Target: Sel1 repeat-containing protein, from Thiopseudomonas denitrificans.

Target sequence, possibly one domain of the protein: MTQPAISLDSAVLLATVSRRTLWRRVQDGQIGRSGTDERGRALLALADLGPLLCIRLDDEGDASLLVEADRGSAVAQNELGILCLEQAQGPVALHWFKLAAEQGHSDAMHHLSRLYLHGIEHSGGGGCCGLAQDRSQAFLWLSKAAVHGHAIAREQLAVWTGD

Starting design, a 64-residue minibinder: MREILESVLDSDNPEEFKENAEEYFKDMQKELEAAETPEEREKAINAIKRSARRMLAVADRLFQ

A model of the two together, with the target as the first chain:
């Protein structure tokens, strides 16, 4: 059975511990390395990362989604962004939506427009940075989604422009 | 750039339209990020709104 694994960069993004702590656990053998990907990135065993992630992976499908998103699948990146939103991880969701949108994924562009429109608050309102509301960025991303064929975005853009 | 917008508006299929539009949006993103005053930002937003109206008409034709 192939062991699911993701890059250190994705692991750091999703971890509830610092990069330093994460890397120390890799060096101490608490988190297994399962090789490198085609870009030379170290791959870390997902089974060892699971307890440290800011999101829950409820089944093998969620784990596969994370692996495919780490590998660059725009579809998986968009779906992972949705999973992150469902678990109140807006800043992490923003990251995954941006990656998918840069590959032309129109649903991700629409999600970005919604996030910029409302902003992202961290839980509790304390010292963690969210995303400030930015109506100009929201409009730009809505326009991009519409141009890429997103039907709901086209309807919303038409309302916004007064067409 | 005016040439870029004209290429978007003259696009014949969804793939061409998306590629041309992405180049145009890069320039608009740069203008929006470069705006230092509220007046500059509003000018950039209004330019985007005007081009978006025209591009929306093209998108409606191409994505039926």
């Amino acid at each position: 059975m192939t062991q699911p694994a993701i890059s250190l960069d994705s692991a750091v993004l999703l971890a509830t511990v610092s990069r330093r702590t994460l890397w120390r656990r890799v060096q101490d053998g608490q988190i297994g390395r399962s090789g490198t990907d085609e870009r030379g990135r170290a791959l870390l065993a997902l089974a060892d990362l699971g307890p440290l992630l800011c999101i829950r992976l409820d089944d093998e499908g969620d784990a596969s989604l994370l692996v495919e998103a780490d590998r660059g699948s725009a579809v998986a990146q968009n779906e992972l962004g949705i999973l992150c939103l469902e678990q109140a991880q807006g800043p992490v969701a923003l990251h995954w939506f941006k990656l998918a949108a840069e590959q032309g994924h129109s649903d991700a562009m629409h999600h970005l427009s919604r996030l910029y429109l409302h902003g992202i608050e961290h839980s509790g309102g304390g010292g963690c940075c969210g995303l400030a509301q930015d109506r100009s960025q929201a409009f730009l991303w809505l326009s991009k989604a519409a141009v890429h064929g997103h039907a709901i975005a086209r309807e919303q853009l038409a309302v916004w422009t007064g067409d | 750039m005016r040439e870029i917008l004209e290429s978007v508006l003259d696009s014949d299929n969804p793939e061409e339209f998306k590629e041309n539009a992405e180049e145009y949006f890069k320039d608009m993103q740069k203008e929006l990020e470069a705006a230092e005053t509220p007046e500059e930002r509003e000018k950039a937003i209004n330019a985007i709104k005007r081009s978006a109206r025209r591009m929306l008409a093209v998108a409606d034709r191409l994505f039926q």

All structures below were predicted by computer, and every outcome was scored from the predicted interface, not measured at the bench.

## Design 1: D60W

The first replacement, D60W, fell on the binder's third helix, where an acidic side chain became a large aromatic one. The starting design had not been placed on the target with confidence, so what Asp60 touched was unknown. Under D60W, predicted affinity for the target went down, and the starting design remained the best so far. Trp60 had no reliable placement either. Losing a negative charge may have mattered, but no contacts were available to show it.

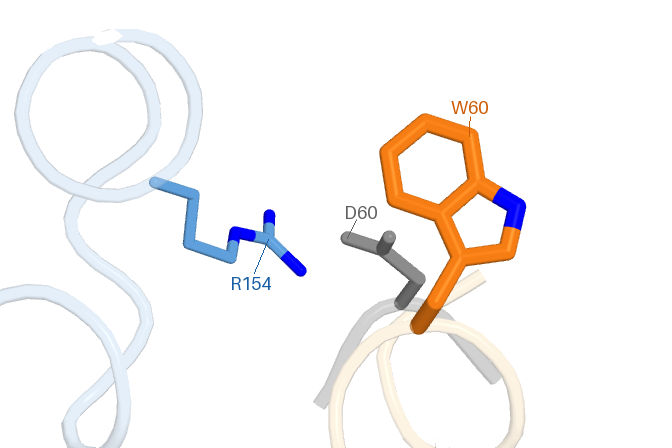
Close-up of D60W with target residue Arg154, the old side chain in gray, the new one in orange and the target in blue. Each close-up shows one of several predicted models, with close polar atoms joined by dashes; the discussion ignores those that don't recur across predictions.

## Design 2: F17S and I45V

Two replacements went into the starting design: F17S on helix 2, aromatic to small and polar, and I45V on helix 3, which trimmed a greasy side chain slightly. The old contacts of both were still unknown. The variant behaved as a compromised binder in the predictions, and the starting design was kept. Its pose was uncertain too. Giving up the large hydrophobic surface of Phe17 is the likelier cost, though the pair was never separated.

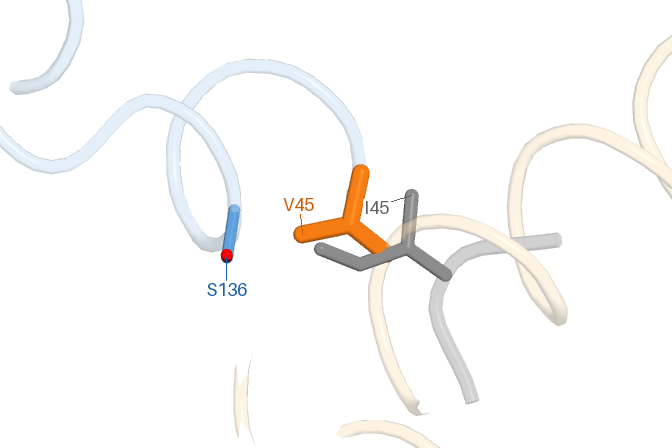
Close-up of I45V with target residue Ser136.

## Design 3: F17L, A21P, I45Y and A52L

Again from the starting design, helix 2 took F17L and A21P, while helix 3 took I45Y and A52L. None of the four original residues had a dependable contact to compare. On the target: probable impairment, by prediction, so the starting design stayed in place. The new side chains could not be located with confidence. Proline commonly disrupts the middle of a helix, so A21P is a reasonable suspect, but the other three replacements cannot be cleared.

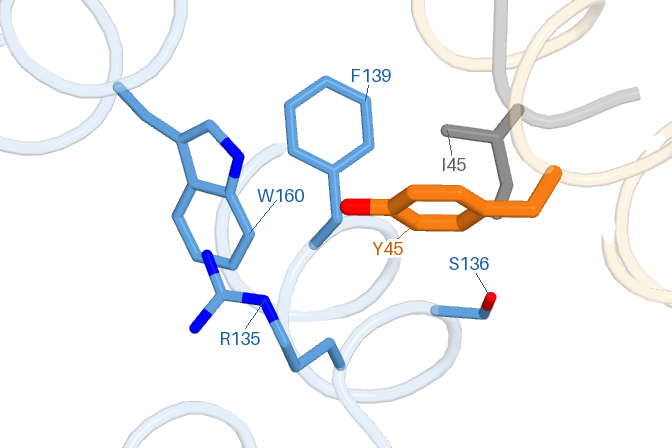
Close-up of I45Y with target residues Arg135, Ser136, Phe139 and Trp160.

## Design 4: R41K and I45V

Both replacements were on helix 3 and both were conservative: R41K kept a positive charge, and I45V kept a hydrophobic side chain. The contacts of Arg41 and Ile45 were unknown beforehand. Under R41K and I45V, predicted affinity for the target went up, and this became the best design so far. It also had a confident pose. The binder's Val45 lay against the target's Ser136 and Phe139, while Lys41 only grazed Asp134 and Ser136. A compact hydrophobic residue plausibly suits the side of Phe139, but the gain belongs to the pair.

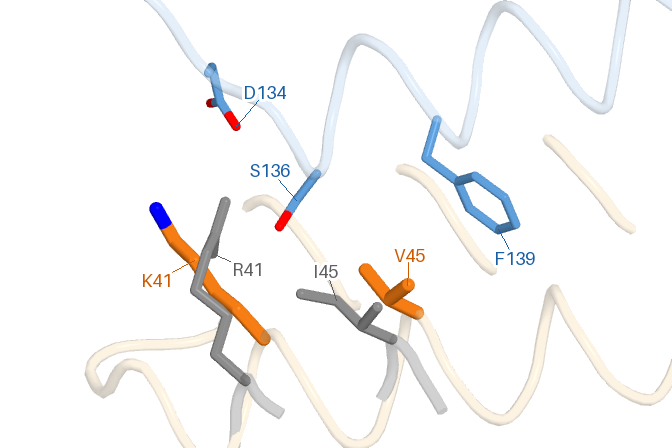
Close-up of I45V and R41K with target residues Asp134, Ser136 and Phe139.

## Design 5: E22I, F25M, E33S and I48E

With a pose available, the old contacts could be read. On helix 2, Glu22 formed a salt bridge with the target's Lys144, Phe25 covered Ser143, Lys144 and Val147, and Glu33 lightly touched Gln137. On helix 3, Ile48 sat against Phe139 and Leu140. The replacements were E22I, F25M, E33S and I48E. The variant behaved as a severely compromised binder in the model, and design 4 was retained. No trustworthy new contacts emerged. I48E probably hurt by setting a negative charge beside two hydrophobic target residues, although four changes were made at once.

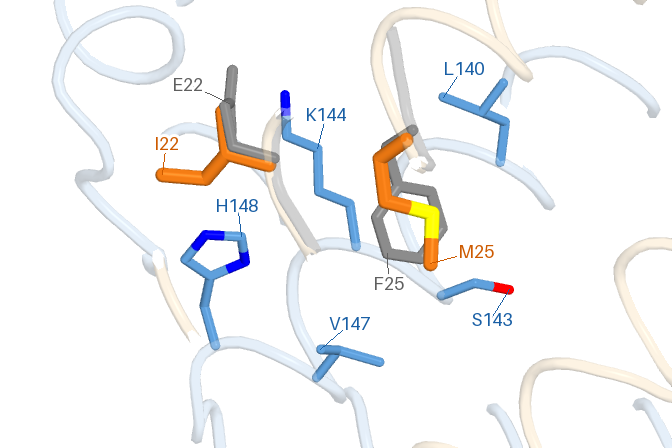
Close-up of F25M and E22I, with the variant laid onto the earlier design's pose, and target residues Leu140, Ser143, Lys144, Val147 and His148.

## Design 6: E33R and L56S

E33R reversed a charge on helix 2, where Glu33 had only a slight contact with the target's Gln137. L56S replaced a helix 3 leucine that nestled against Ala146, Val147 and Arg154 of the target. Predicted effect on the target: probable impairment, and design 4 was again kept. Neither new residue was placed reliably. Serine is smaller and more polar than leucine, so it would be expected to cover Ala146 and Val147 poorly. The share due to E33R is unknown.

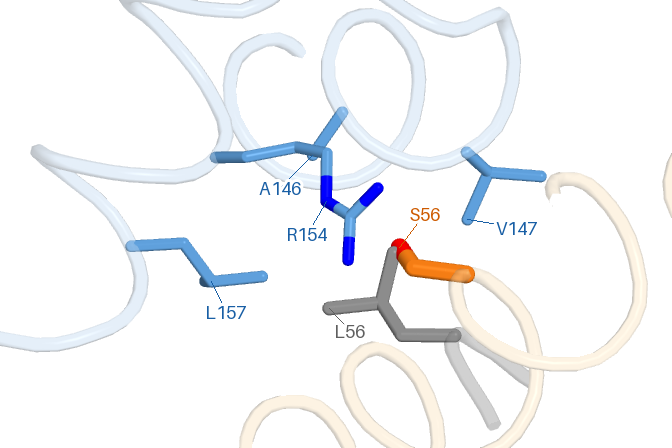
Close-up of L56S with target residues Ala146, Val147, Arg154 and Leu157.

## Design 7: F25K, L32M, V45M and D60G

Four contact residues were replaced together. Phe25 covered the target's Ser143, Lys144 and Val147; Leu32, also on helix 2, met Ser136 and Leu140; Val45 met Ser136 and Phe139; and Asp60 formed a salt bridge with Arg154. The replacements were F25K, L32M, V45M and D60G. Under this set, predicted affinity dropped sharply, and design 4 still stood. The binder had no dependable pose. F25K probably contributed by bringing a positive charge towards the target's own Lys144, but the set does not isolate it.

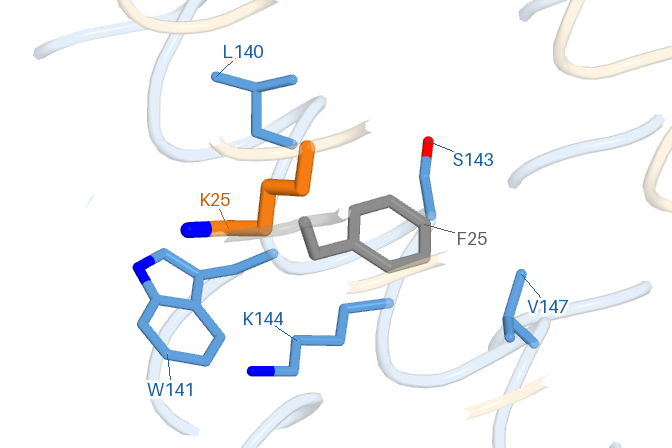
Close-up of F25K with target residues Leu140, Trp141, Ser143, Lys144 and Val147.

## Design 8: K49R

A single replacement, K49R, exchanged one positive side chain for another on helix 3. In the best design so far, Lys49 rested on the target's Phe139 and Thr161. Variant K49R behaved as a much improved binder in the predictions, and it was carried forward. Arg49 kept Phe139 but lost Thr161, so a simple tally of contacts does not explain the gain. One possible reason is that arginine's flat, charged end group suits an aromatic ring better than lysine's does.

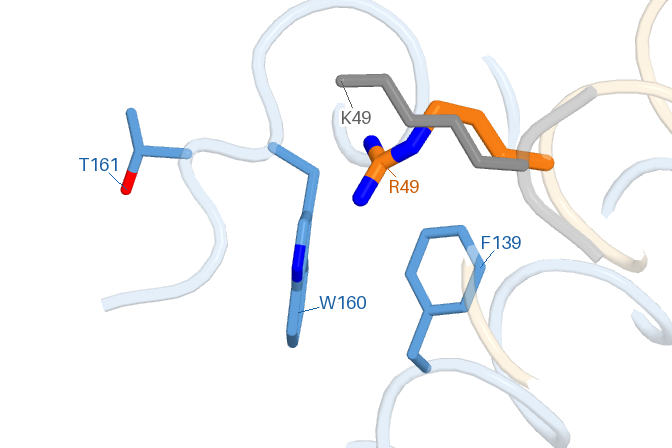
Close-up of K49R with target residues Phe139, Trp160 and Thr161.

## Design 9: L5F and Q29A

L5F changed a helix 1 residue that had no lasting contact with the target. Q29A changed a helix 2 residue that hydrogen-bonded to the target's Gln137 and lay along Leu140. Predicted effect on the target: probable impairment, and a large one, so design 8 remained the best so far. The new pose was not dependable. Alanine cannot make the side-chain hydrogen bond that glutamine offered Gln137, which may account for much of the loss. L5F could still have disturbed the binder itself.

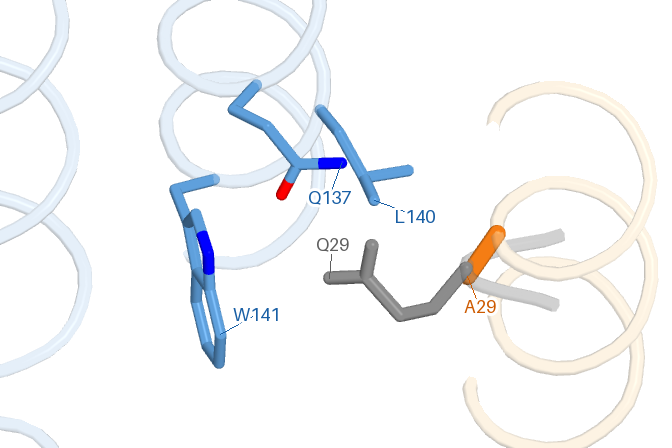
Close-up of Q29A with target residues Gln137, Leu140 and Trp141.

## Design 10: F25L and Q29R

These two helix 2 replacements were made in design 8. Phe25 now reached the target's Leu140 as well as Ser143, Lys144 and Val147, and Gln29 still bonded to Gln137 and leaned on Leu140. F25L kept a hydrophobic side chain but removed the ring; Q29R added length and charge. Under F25L and Q29R, predicted affinity fell steeply, and design 8 was kept. No new contacts could be trusted. Leucine probably covers less of this patch than phenylalanine, though Q29R may be equally to blame.

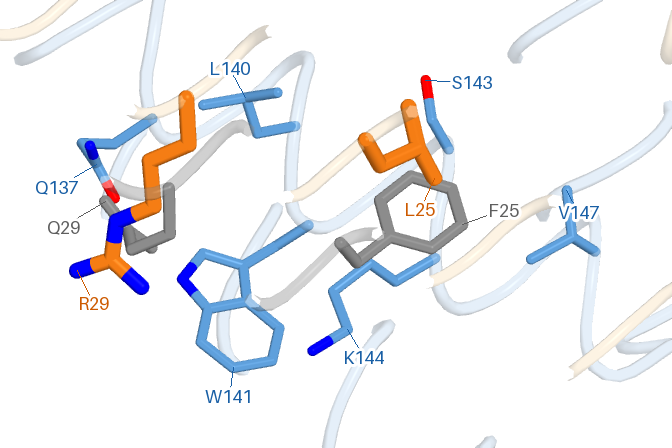
Close-up of F25L and Q29R with target residues Gln137, Leu140, Trp141, Ser143, Lys144 and Val147.

## Design 11: A21N and I48A

A21N enlarged a small helix 2 residue that just reached the target's Val147 and His148. I48A cut back the helix 3 isoleucine resting on Phe139 and Leu140. The variant behaved as a badly compromised binder, according to the model, and design 8 stayed in front. Its placement was uncertain. Alanine leaves much less hydrophobic surface for Phe139 and Leu140, a likely cost, but A21N also put a polar group near Val147.

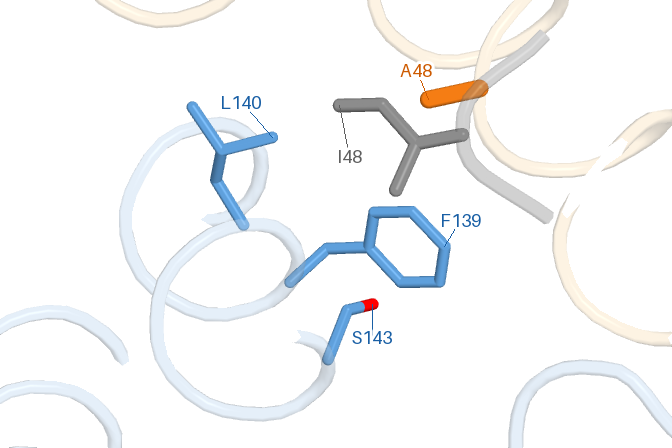
Close-up of I48A with target residues Phe139, Leu140 and Ser143.

## Design 12: K18L, E22S, M28G and A59R

Three replacements were on helix 2. Lys18 skimmed the target's His148, Glu22 held the salt bridge with Lys144, and Met28 made slight contact with Leu140; they became K18L, E22S and M28G. On helix 3, Ala59 just met Val147 and became A59R. Predicted effect on the target: probable improvement, and the variant was carried forward. Leu18 now lay against His148, Ser22 hydrogen-bonded to His148, and Arg59 hydrogen-bonded to the backbone of Val147. Gly28 still made slight contact with Leu140, while the unchanged Gln29 lost its contact there. The new contacts around His148 and Val147 may have outweighed the lost salt bridge; the four effects remain unseparated.

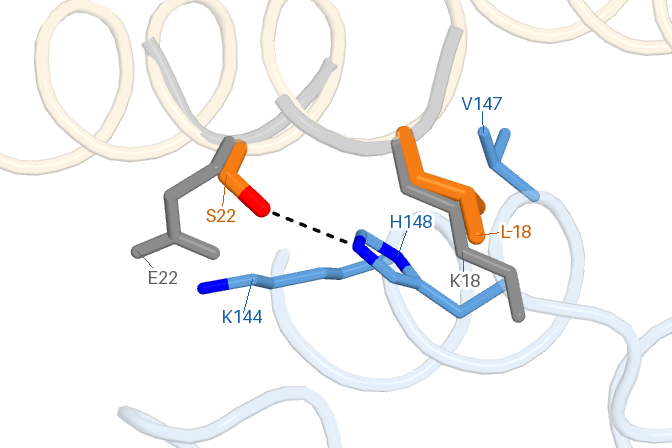
Close-up of E22S and K18L with target residues Lys144, Val147 and His148.

## Design 13: V45F and A52N

Both replacements enlarged helix 3 side chains in design 12. Val45 sat against the target's Ser136 and Phe139, and Ala52 lightly met Ser143, Val147 and Leu157. They became V45F and A52N. Under this pair, predicted affinity went down, and design 12 was kept. Phe45 held on to Phe139 but lost Ser136. Asn52 gained a hydrogen bond to Ser143 and lay against Leu157, yet no longer met Val147. These contacts do not settle the result; the larger ring at position 45 may simply fit less well.

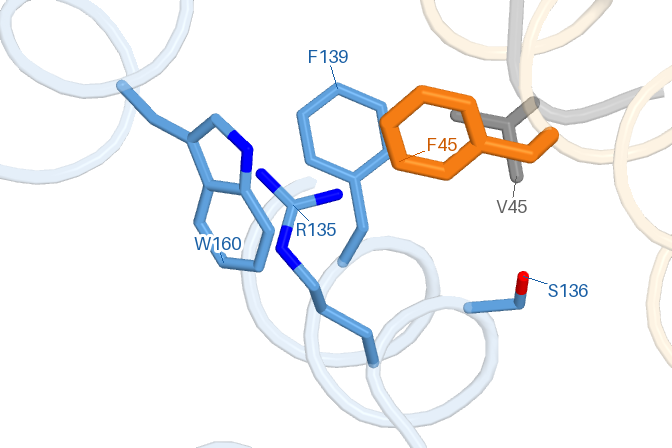
Close-up of V45F with target residues Arg135, Ser136, Phe139 and Trp160.

## Design 14: F17T and D60Y

Phe17, on helix 2, rested on the target's Val147, while Asp60, on helix 3, paired with Arg154 in a salt bridge. The replacements were F17T and D60Y. The variant behaved as a heavily compromised binder in the predictions, leaving design 12 as the best so far. No reliable pose was found. Tyrosine has no negative charge to offer Arg154, and that may explain part of the drop; the smaller, more polar Thr17 may explain the rest.

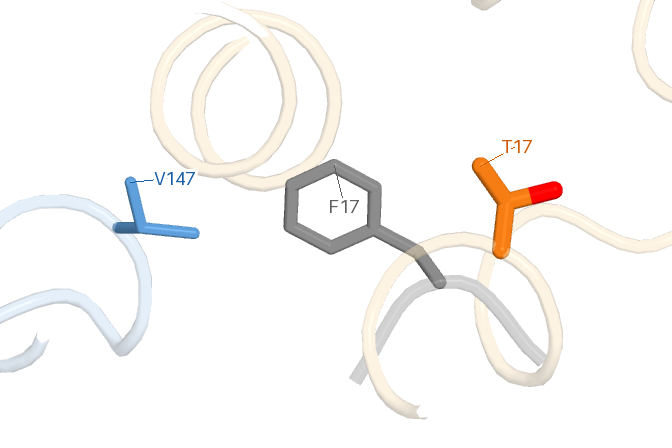
Close-up of F17T, with the variant laid onto the earlier design's pose, and target residue Val147.

## Design 15: L32V and R59H

L32V shortened the helix 2 side chain that lay against the target's Ser136 and Leu140. R59H replaced the helix 3 arginine bonded to the backbone of Val147. Predicted effect on the target: probable impairment, again large, so design 12 was retained. The binder settled in a different pose, where neither Val32 nor His59 kept a lasting target contact. Valine's smaller hydrophobic surface may have weakened the original placement, but the shift prevents a residue-by-residue account.

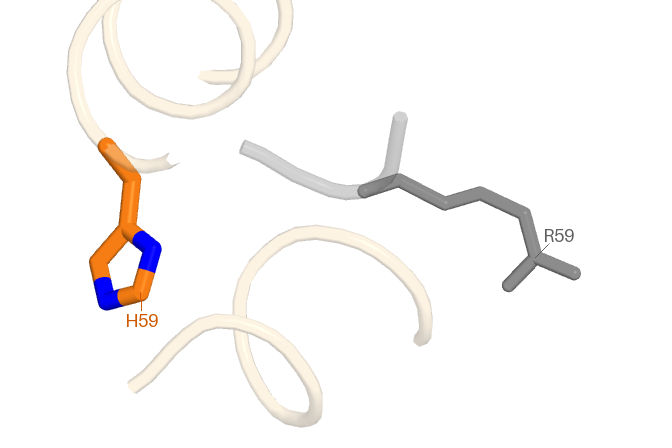
Close-up of R59H, with the old binder laid onto the new pose and no target residue close enough to be drawn.

## Design 16: L18F, S22R, Q29A and R59F

On helix 2, Leu18 lay against the target's His148, Ser22 hydrogen-bonded to the same histidine, and Gln29 bonded to Gln137. On helix 3, Arg59 bonded to the backbone of Val147. The replacements were L18F, S22R, Q29A and R59F. Under these four, predicted affinity fell far, and design 12 was kept. The pose moved, and none of the new residues held a steady target contact. Removing the polar groups of Gln29 and Arg59 probably cost hydrogen bonds, though the separate contributions are unknown.

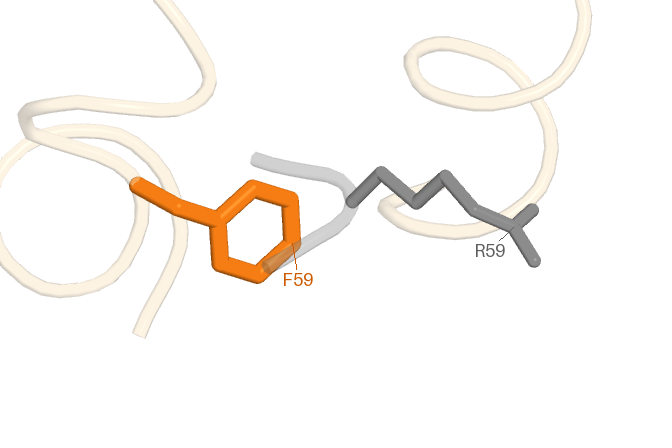
Close-up of R59F, with the old binder laid onto the new pose and no target residue close enough to be drawn.

## The final design

Design 12 finished as the best overall, predicted to bind far better than the start, and with a confident modelled interface.

Final sequence: MREILESVLDSDNPEEFLENASEYFKDGQKELEAAETPEEKEKAVNAIRRSARRMLAVRDRLFQ

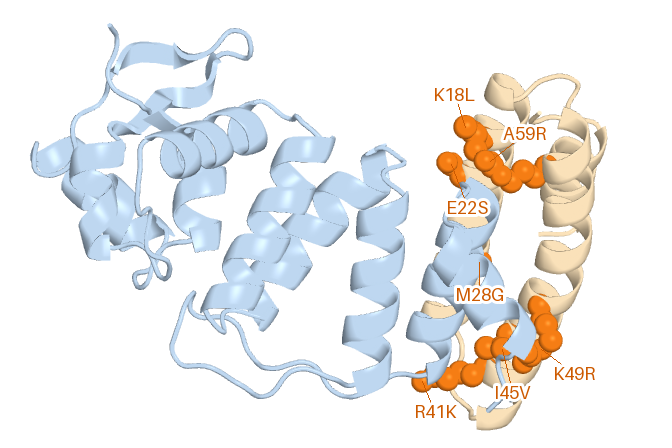
The whole final complex, with the target in pale blue, the binder in pale orange and the side chains that differ from the start as orange spheres.

## What this target wants from a binder

The predictions favor a hydrophobic core spread over two binder helices. Phe17, Phe25 and Leu32 on helix 2, with Val45, Ile48, Met55 and Leu56 on helix 3, cover target residues from Ser136 to Val147. Phenylalanine looks preferable at 25, since methionine, lysine and leucine all accompanied large losses. Ile48 should stay bulky and uncharged, and Leu32 and Leu56 are best left as leucine. At 45, valine appeared in the favored designs, while larger side chains came with losses. Each of these lessons rests on combined replacements.

Around that core, polar partners should be matched. Gln29 serves the target's Gln137, and Asp60 serves Arg154; every replacement tried at either position accompanied a loss, and D60W did so alone, though without a confident pose. Arg59 suits the backbone of Val147, while Leu18 and Ser22 suit His148. The clearest single lesson is arginine at 49, beside Phe139: K49R was tested alone and brought a large predicted gain.

What to avoid is charge facing Phe139 and Leu140 from position 48, a positive charge at 25 near Lys144, small or polar substitutes for the core residues, and proline within helix 2. The salt bridge from Glu22 to Lys144 appears dispensable, at least when Ser22 arrives with the other changes of design 12.